# Redesigning a Minibinder against a DUF2695 Protein

The target is a DUF2695 domain-containing protein from Campylobacter.

Target sequence: MPELGDKFMQLFEILDAQLHEHGCDHSLKLTEQILVNLGVKDVLSVLAWLEEQGGYCDCEVMLNVEQKFEYLD

Starting binder sequence: SIEELIENLTAETVNFIKAIVSGMSNDGLRKIMKLLQSKKVKLSKELKTAKGSEKTEIIAKKDLISSIQFKIRDLLKARKRQ

Co-folded model of the target and the binder:
Amino acid sequence: MPELGDKFMQLFEILDAQLHEHGCDHSLKLTEQILVNLGVKDVLSVLAWLEEQGGYCDCEVMLNVEQKFEYLD
Amino acid sequence: SIEELIENLTAETVNFIKAIVSGMSNDGLRKIMKLLQSKKVKLSKELKTAKGSEKTEIIAKKDLISSIQFKIRDLLKARKRQ
């Protein structure tokens, strides 16, 4: 569902750095904050979609979801 | 087998598994990554209803899996640059 393709690439870059600095608390806290800061309009729908892809926490977004976008380029 | 080691993860076996995956082909790494992703998703679903020490045990298992997943991600990224 990646109408937000450029924002997802920015998300993964920023999230990687923030996980290194803060660690994962087993929630989507950092992911939600980043999506808000990027100006995503319907953050809750994006978070629900990320969970459908296997991203139940910030580190899973990096480990389970980012891989799906490597084939779009 | 590496699947048996993954089923019985401990802090000690994590380093052993990392050594094993470092010698694998990219296809082998991708297969192990998919296995780990599936196991971690199952644990994440269980975590939603877990309480007390069960929650702590699930988190510890997820963290061990994540350590191996980051190793595999780093290997694949490094090999892609060559």
């Amino acid at each position: 569902m990646p109408e937000l393709g450029d924002k997802f690439m920015q998300l993964f870059e920023i999230l990687d750095a923030q996980l290194h600095e803060h660690g994962c608390d087993h929630s989507l806290k950092l992911t939600e904050q980043i999506l808000v800061n990027l100006g995503v309009k319907d953050v809750l729908s994006v978070l629900a979609w990320l969970e459908e892809q296997g991203g139940y926490c910030d580190c899973e977004v990096m480990l389970n979801v980012e891989q799906k976008f490597e084939y779009l380029d | 087998s590496i699947e048996e080691l993954i089923e019985n993860l401990t802090a000690e076996t994590v380093n052993f598994i990392k050594a094993i995956v470092s010698g694998m082909s990219n296809d082998g790494l991708r297969k192990i990554m998919k296995l780990l992703q599936s196991k971690k998703v199952k644990l994440s679903k269980e975590l939603k209803t877990a309480k007390g020490s069960e929650k702590t045990e699930i988190i510890a298992k997820k963290d061990l899996i994540s350590s191996i997943q980051f190793k595999i991600r780093d290997l694949l990224k490094a090999r892609k640059r060559q």

Every structure and every binding outcome described here comes from computer prediction, not from laboratory measurement.

## D63L

Take the starting design as the reference, meaning the best design so far. What happens when Asp63, on the binder's helix 4, becomes leucine?

The design ranks worse, and the reference stays as it is. Asp63 hydrogen-bonds to the target's His26, whereas Leu63 has no confidently placed contact. A likely reason is that leucine's nonpolar side chain cannot replace that hydrogen bond.

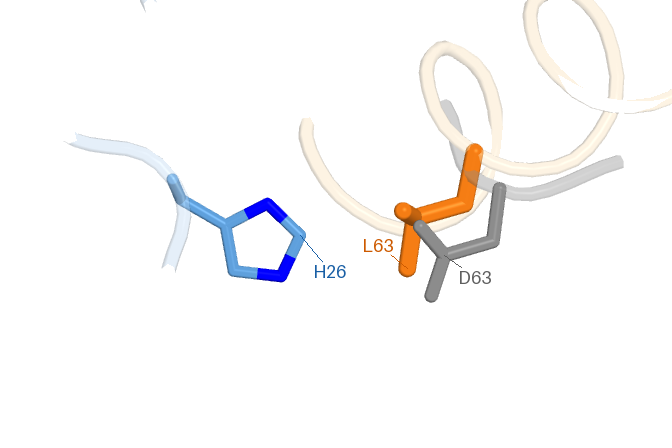
D63L beside the target's His26, with the old side chain in gray, the new one in orange and the target in blue. Here and below, any dashes link polar atoms that lie close in one sampled model; the text follows the consensus of the predictions, so the two can differ.

## V41T and L47E

Two replacements on the binder's helix 3 come together: V41T and L47E. How does the pair fare?

Predicted binding is weaker, so the reference is kept. Val41 packs against the target's Tyr56, and Leu47 makes only marginal contact with His26. Neither new side chain settles into a reliable position. Both replacements add polarity, which may suit these spots poorly, but the pair cannot show which one matters more.

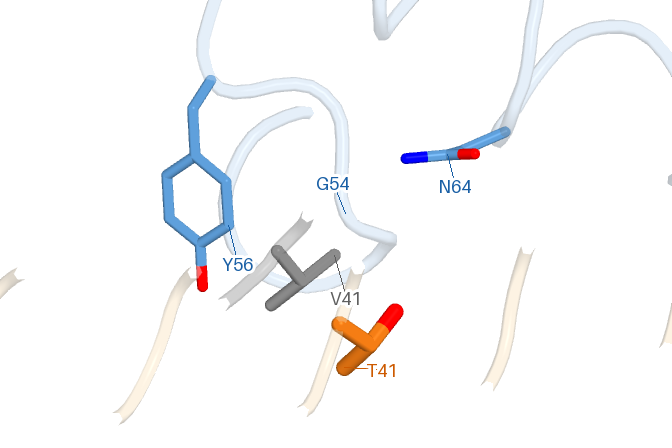
V41T with the target's Gly54, Tyr56 and Asn64.

## S44I

Ser44, on the binder's helix 3, is small and polar. Would the larger, nonpolar isoleucine serve better there?

S44I is predicted to be harmful and is not carried forward. Ser44 touches the target's Tyr56 and hydrogen-bonds to Glu60. The contacts of Ile44 are not confidently predicted. Isoleucine's side chain cannot hydrogen-bond, so the loss of the link to Glu60 probably contributes.

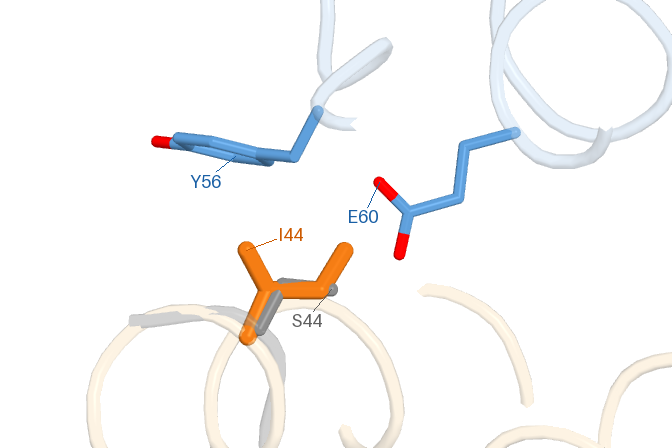
S44I laid onto the earlier design's pose, near the target's Tyr56 and Glu60.

## K45R

Lys45, also on the binder's helix 3, can be exchanged for another positively charged residue. Does K45R change the outcome?

It is predicted to be harmless: the design ranks about level with the reference, which stays in place. Lysine and arginine both pack against the target's Tyr56. Both are long and positively charged, which plausibly explains why the exchange matters so little.

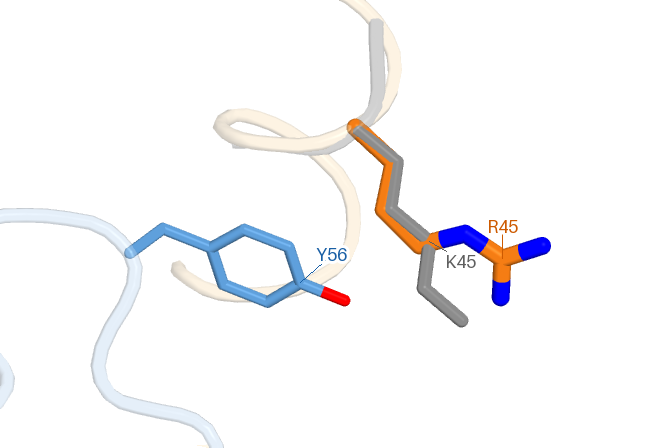
K45R beside the target's Tyr56.

## F70M

On the binder's helix 4, Phe70 gives way to methionine. Is an aromatic ring needed at this position?

Apparently not, since F70M ranks about the same as the reference, though it does not displace it. Phe70 packs on the target's Leu63. Met70 reaches Leu63, Met62 and His20, and the binder's Arg73 also gains contact with Met62. Both side chains are large and nonpolar, which may be what this site needs. The contacts do not explain why the wider reach brings no gain.

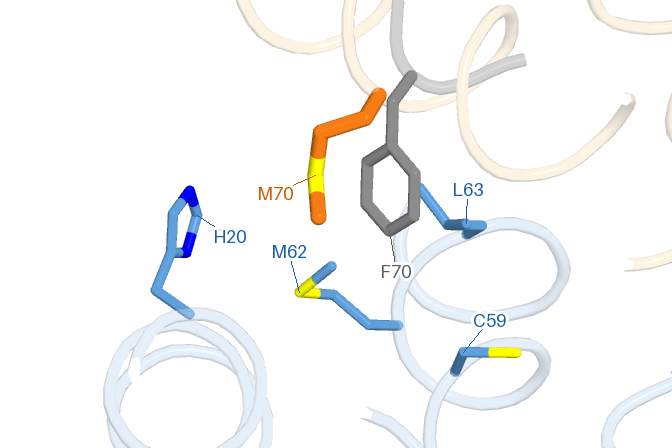
F70M among the target's His20, Cys59, Met62 and Leu63.

## S44N and R73K

This design combines S44N on the binder's helix 3 with R73K on helix 4. Do these two fairly conservative replacements hold up?

The design is predicted to bind more weakly, and the reference does not change. Ser44 starts with its contact to the target's Tyr56 and its hydrogen bond to Glu60, while Arg73 forms salt bridges with Asp16 and Glu66. The new side chains have no confident contacts. Lys73 keeps the positive charge, so charge alone may not be enough, but the blame cannot be divided between the two.

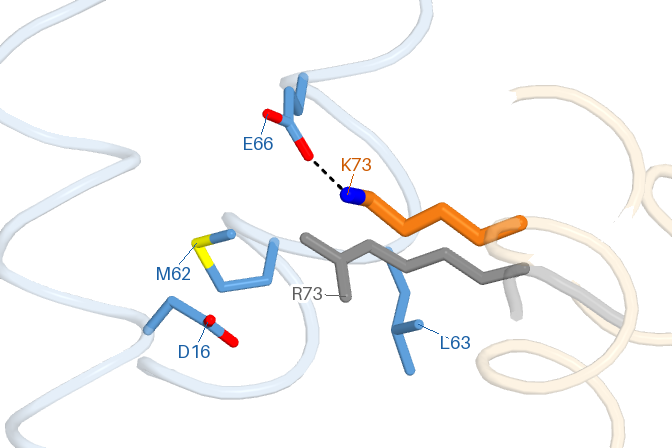
R73K near the target's Asp16, Met62, Leu63 and Glu66.

## S44N and D63Q

Here S44N is paired with D63Q, on the binder's helix 4. What does this combination do?

It ranks worse than the reference and is set aside. The reference uses Ser44 to contact the target's Tyr56 and Glu60, and Asp63 to hydrogen-bond to His26. None of these contacts is confidently retained. Gln63 is polar but lacks aspartate's negative charge, which may matter beside His26, although S44N could equally be responsible.

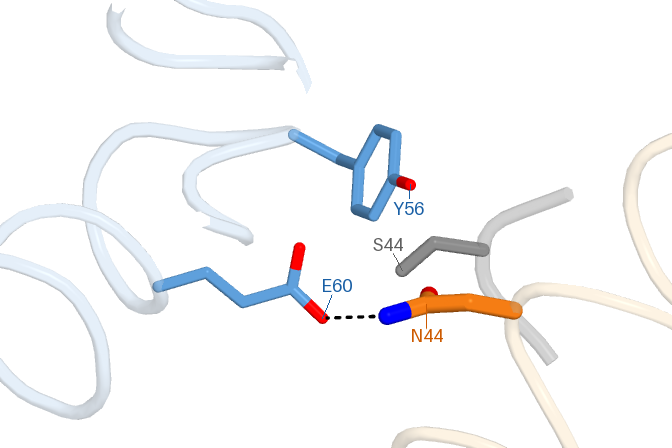
S44N beside the target's Tyr56 and Glu60.

## E7K and Q69M

E7K changes the binder's helix 1, and Q69M changes helix 4. How does the design with both compare?

It ranks better and becomes the new reference. Residue 7 has no steady contact with the target before or after. Residue 69 packs on the target's Leu63 in both forms, and the binder's neighboring Phe70 gains contact with Met62. Nonpolar methionine plausibly suits Leu63 better than polar glutamine does, but E7K is not tested alone, so its share stays unknown.

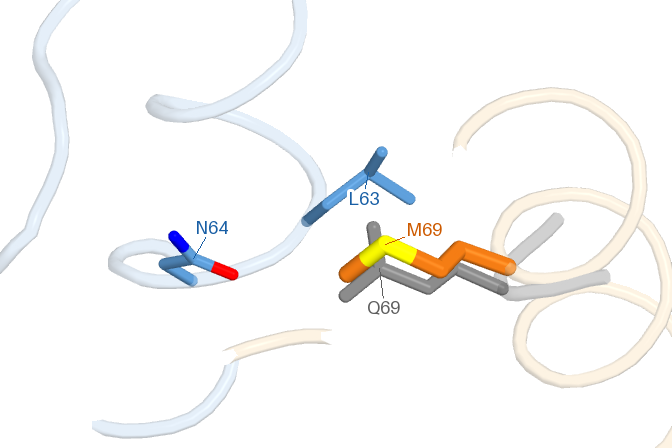
Q69M with the target's Leu63 and Asn64.

## K48Q and R73T

Two positively charged binder residues are now replaced by neutral ones: K48Q on helix 3 and R73T on helix 4. What is the effect?

Predicted binding is far weaker, and the reference holds. Lys48 pairs with the target's Glu51 and packs on Tyr56, while Arg73 pairs with Asp16 and Glu66. Neither replacement keeps a confident contact. Neutral side chains cannot form these salt bridges, which probably explains much of the large drop, though not how it splits between the two positions.

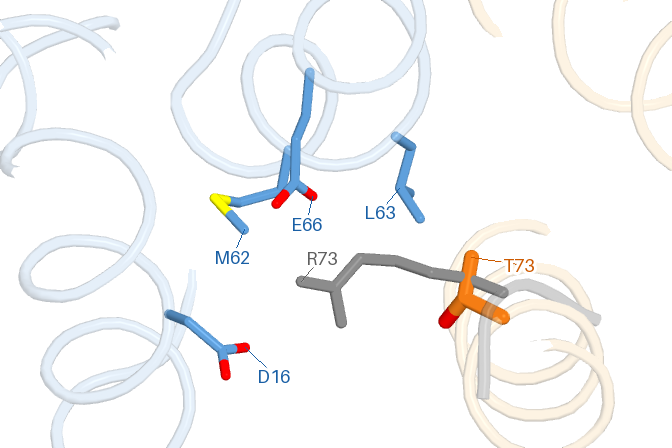
R73T near the target's Asp16, Met62, Leu63 and Glu66.

## K40R and M69L

K40R, on the binder's helix 3, is joined by M69L on helix 4. Do these close relatives perform as well as the originals?

They do not: the design ranks worse, leaving the reference as it was. Arg40 still packs on the target's Glu60 and adds a salt bridge to it, and Leu69 still packs on Leu63. Elsewhere, the binder's Lys48 loses its salt bridge with Glu51. That loss may offset the new one, but the contacts do not settle which replacement is at fault.

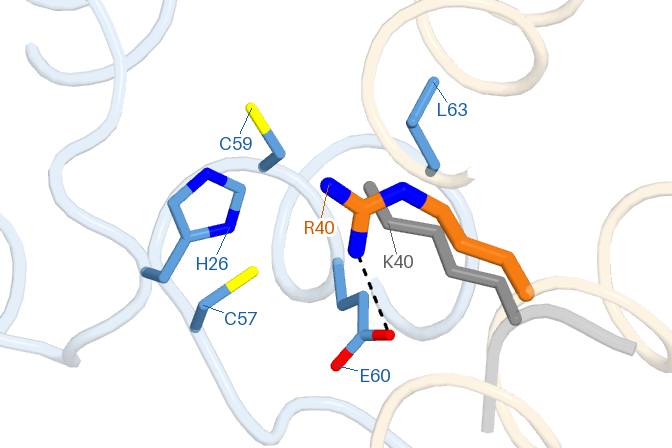
K40R among the target's His26, Cys57, Cys59, Glu60 and Leu63.

## D63L and K77R

D63L returns, this time with K77R, also on the binder's helix 4. Does the company of a second replacement alter its effect?

The pair is predicted to be harmful, and the reference stands. Asp63's hydrogen bond to the target's His26 and Lys77's salt bridge with Glu66 both give way to uncertain placements. D63L also ranks worse by itself, so it may account for the result. K77R keeps the positive charge, and its own effect remains open.

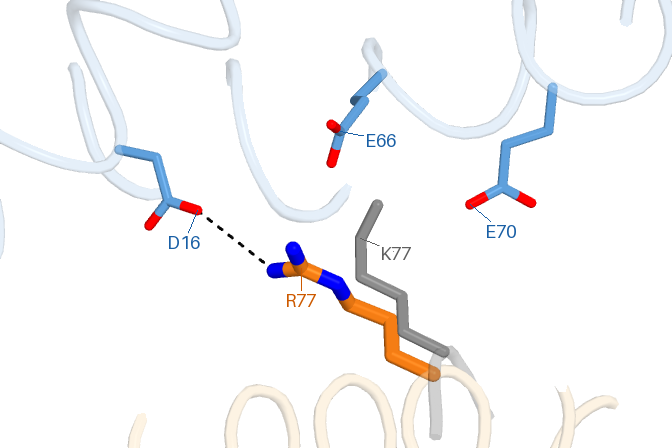
K77R near the target's Asp16, Glu66 and Glu70.

## K40L and D63E

K40L makes a charged position on the binder's helix 3 nonpolar, while D63E lengthens an acidic side chain on helix 4. Where does this leave the design?

It is predicted to bind more tightly and becomes the reference. Leu40 still packs on the target's Glu60, as Lys40 does. Glu63 keeps the hydrogen bond to His26 and packs on it as well. The longer acid may help, but these contacts alone cannot apportion the gain.

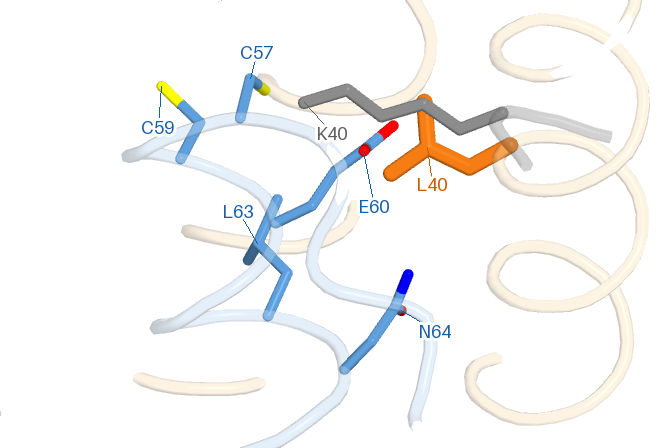
K40L among the target's Cys57, Cys59, Glu60, Leu63 and Asn64.

## E63D

With Leu40 kept in place, residue 63 goes back to aspartate. Does the longer acid matter?

Very little, it seems: E63D ranks about the same, and the reference keeps Glu63. Glu63 hydrogen-bonds to and packs on the target's His26, while Asp63 now only grazes it. Because this design differs from the previous reference only by K40L, most of the preceding gain probably comes from residue 40.

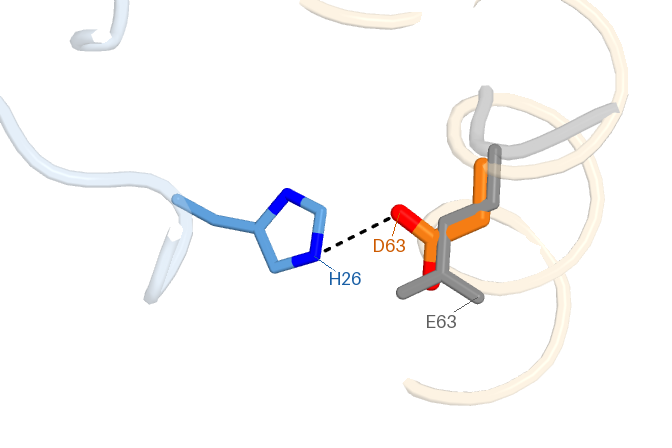
E63D beside the target's His26.

## L40H

Leu40, on the binder's helix 3, becomes histidine. Can a polar aromatic residue work at this position?

Yes, the design ranks better and is the new reference. Leu40 only packs on the target's Glu60, whereas His40 packs and hydrogen-bonds to it. The binder's Val41 also gains contact with Gly54 and Arg73 with Leu63, while Lys62 loses its salt bridge with Glu60. Histidine's ability to hydrogen-bond is a plausible source of the gain.

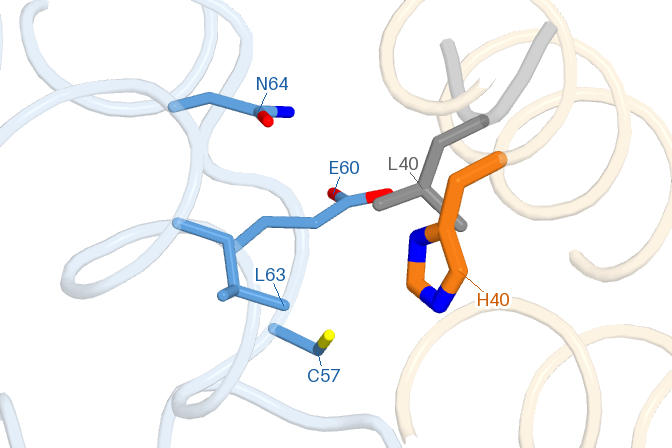
L40H with the target's Cys57, Glu60, Leu63 and Asn64.

## Q37L

Gln37, on the binder's helix 3, is replaced by leucine, similar in size but nonpolar. How much depends on its polarity?

A great deal, by this prediction: Q37L ranks far worse, and the reference is retained. Gln37 hydrogen-bonds to the target's Leu63 backbone and to Gln67, and packs on Asn64. Leu37 packs on Leu63 and Asn64 but has no hydrogen bonds. Losing both is the likeliest reason for the drop.

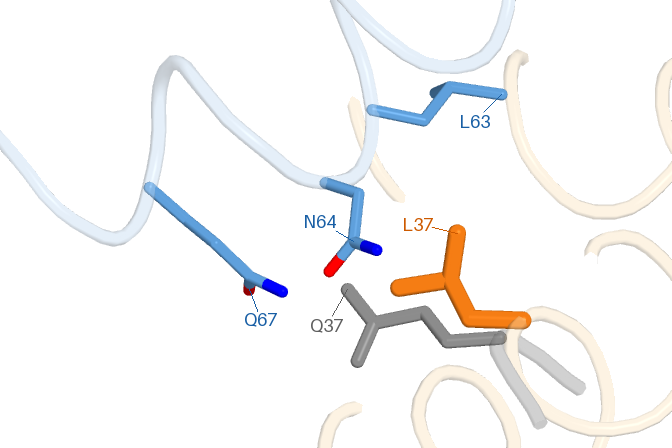
Q37L with the target's Leu63, Asn64 and Gln67.

## K48R

Lys48, on the binder's helix 3, is exchanged for arginine. Does it matter which positively charged residue sits here?

K48R is predicted to be harmless, ranking level with the reference, which is unchanged. Either residue forms a salt bridge with the target's Glu51 and packs on Tyr56. Shared positive charge and similar length probably make them interchangeable.

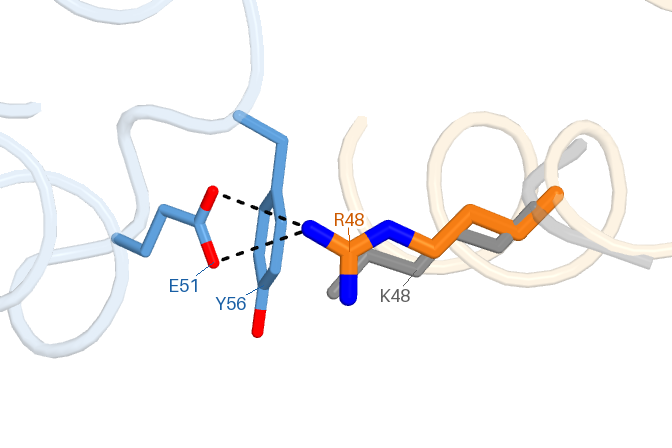
K48R beside the target's Glu51 and Tyr56.

## K80R

Near the end of the binder's helix 4, Lys80 becomes arginine. Does this shift the prediction?

Hardly at all: the two designs rank about the same, and the reference keeps Lys80. The lysine side chain hydrogen-bonds to the target's Tyr71 backbone, while Arg80 forms a salt bridge with Glu70 instead. One polar contact replaces another, which may be why the outcome barely moves.

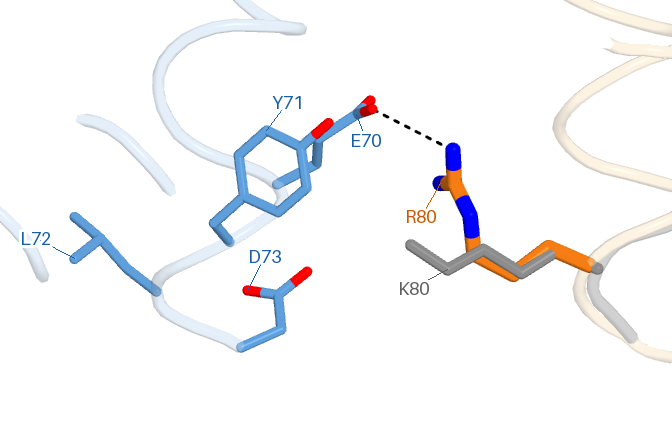
K80R near the target's Glu70, Tyr71, Leu72 and Asp73.

## The best design

The best design carries E7K, K40H, D63E and Q69M, and it ranks far better than the starting design. Its interface is confidently predicted.

Final binder sequence: SIEELIKNLTAETVNFIKAIVSGMSNDGLRKIMKLLQSKHVKLSKELKTAKGSEKTEIIAKKELISSIMFKIRDLLKARKRQ

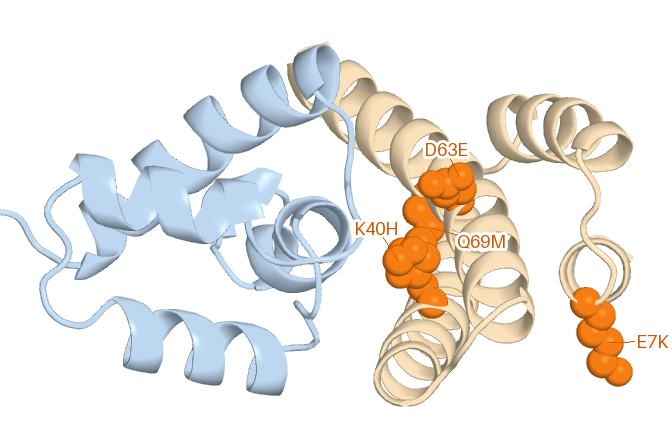
The whole final complex, with the target in pale blue, the binder in pale orange and the side chains that differ from the start as orange spheres.

## What this target wants from a binder

The predictions favor a binder that matches the target's mix of acidic, polar and nonpolar surface.

Facing the target's acidic residues, they favor positive charge at binder positions 48 and 73. Lysine and arginine are interchangeable at 48. At 73, arginine is the safer choice, although both alternatives were tried only alongside other changes. Residue 40 is different even though it meets Glu60: histidine ranks above leucine, and leucine probably above lysine, while arginine appears only in a weaker pair.

Polar contacts need care. Gln37 is best kept, since leucine there is predicted to be very costly. Ser44 also looks worth keeping: isoleucine ranks worse alone, and asparagine does so in two pairs. At 63, facing His26, either acid serves, while leucine is best avoided.

Around the target's Met62 and Leu63, the predictions favor large nonpolar side chains: phenylalanine or methionine at 70, and probably methionine at 69. Near Tyr56, Val41 is a sensible choice to keep, and lysine or arginine suits 45.

The broad caution is against giving up a hydrogen bond or salt bridge for a side chain that cannot replace it. An added contact, however, does not guarantee stronger predicted binding.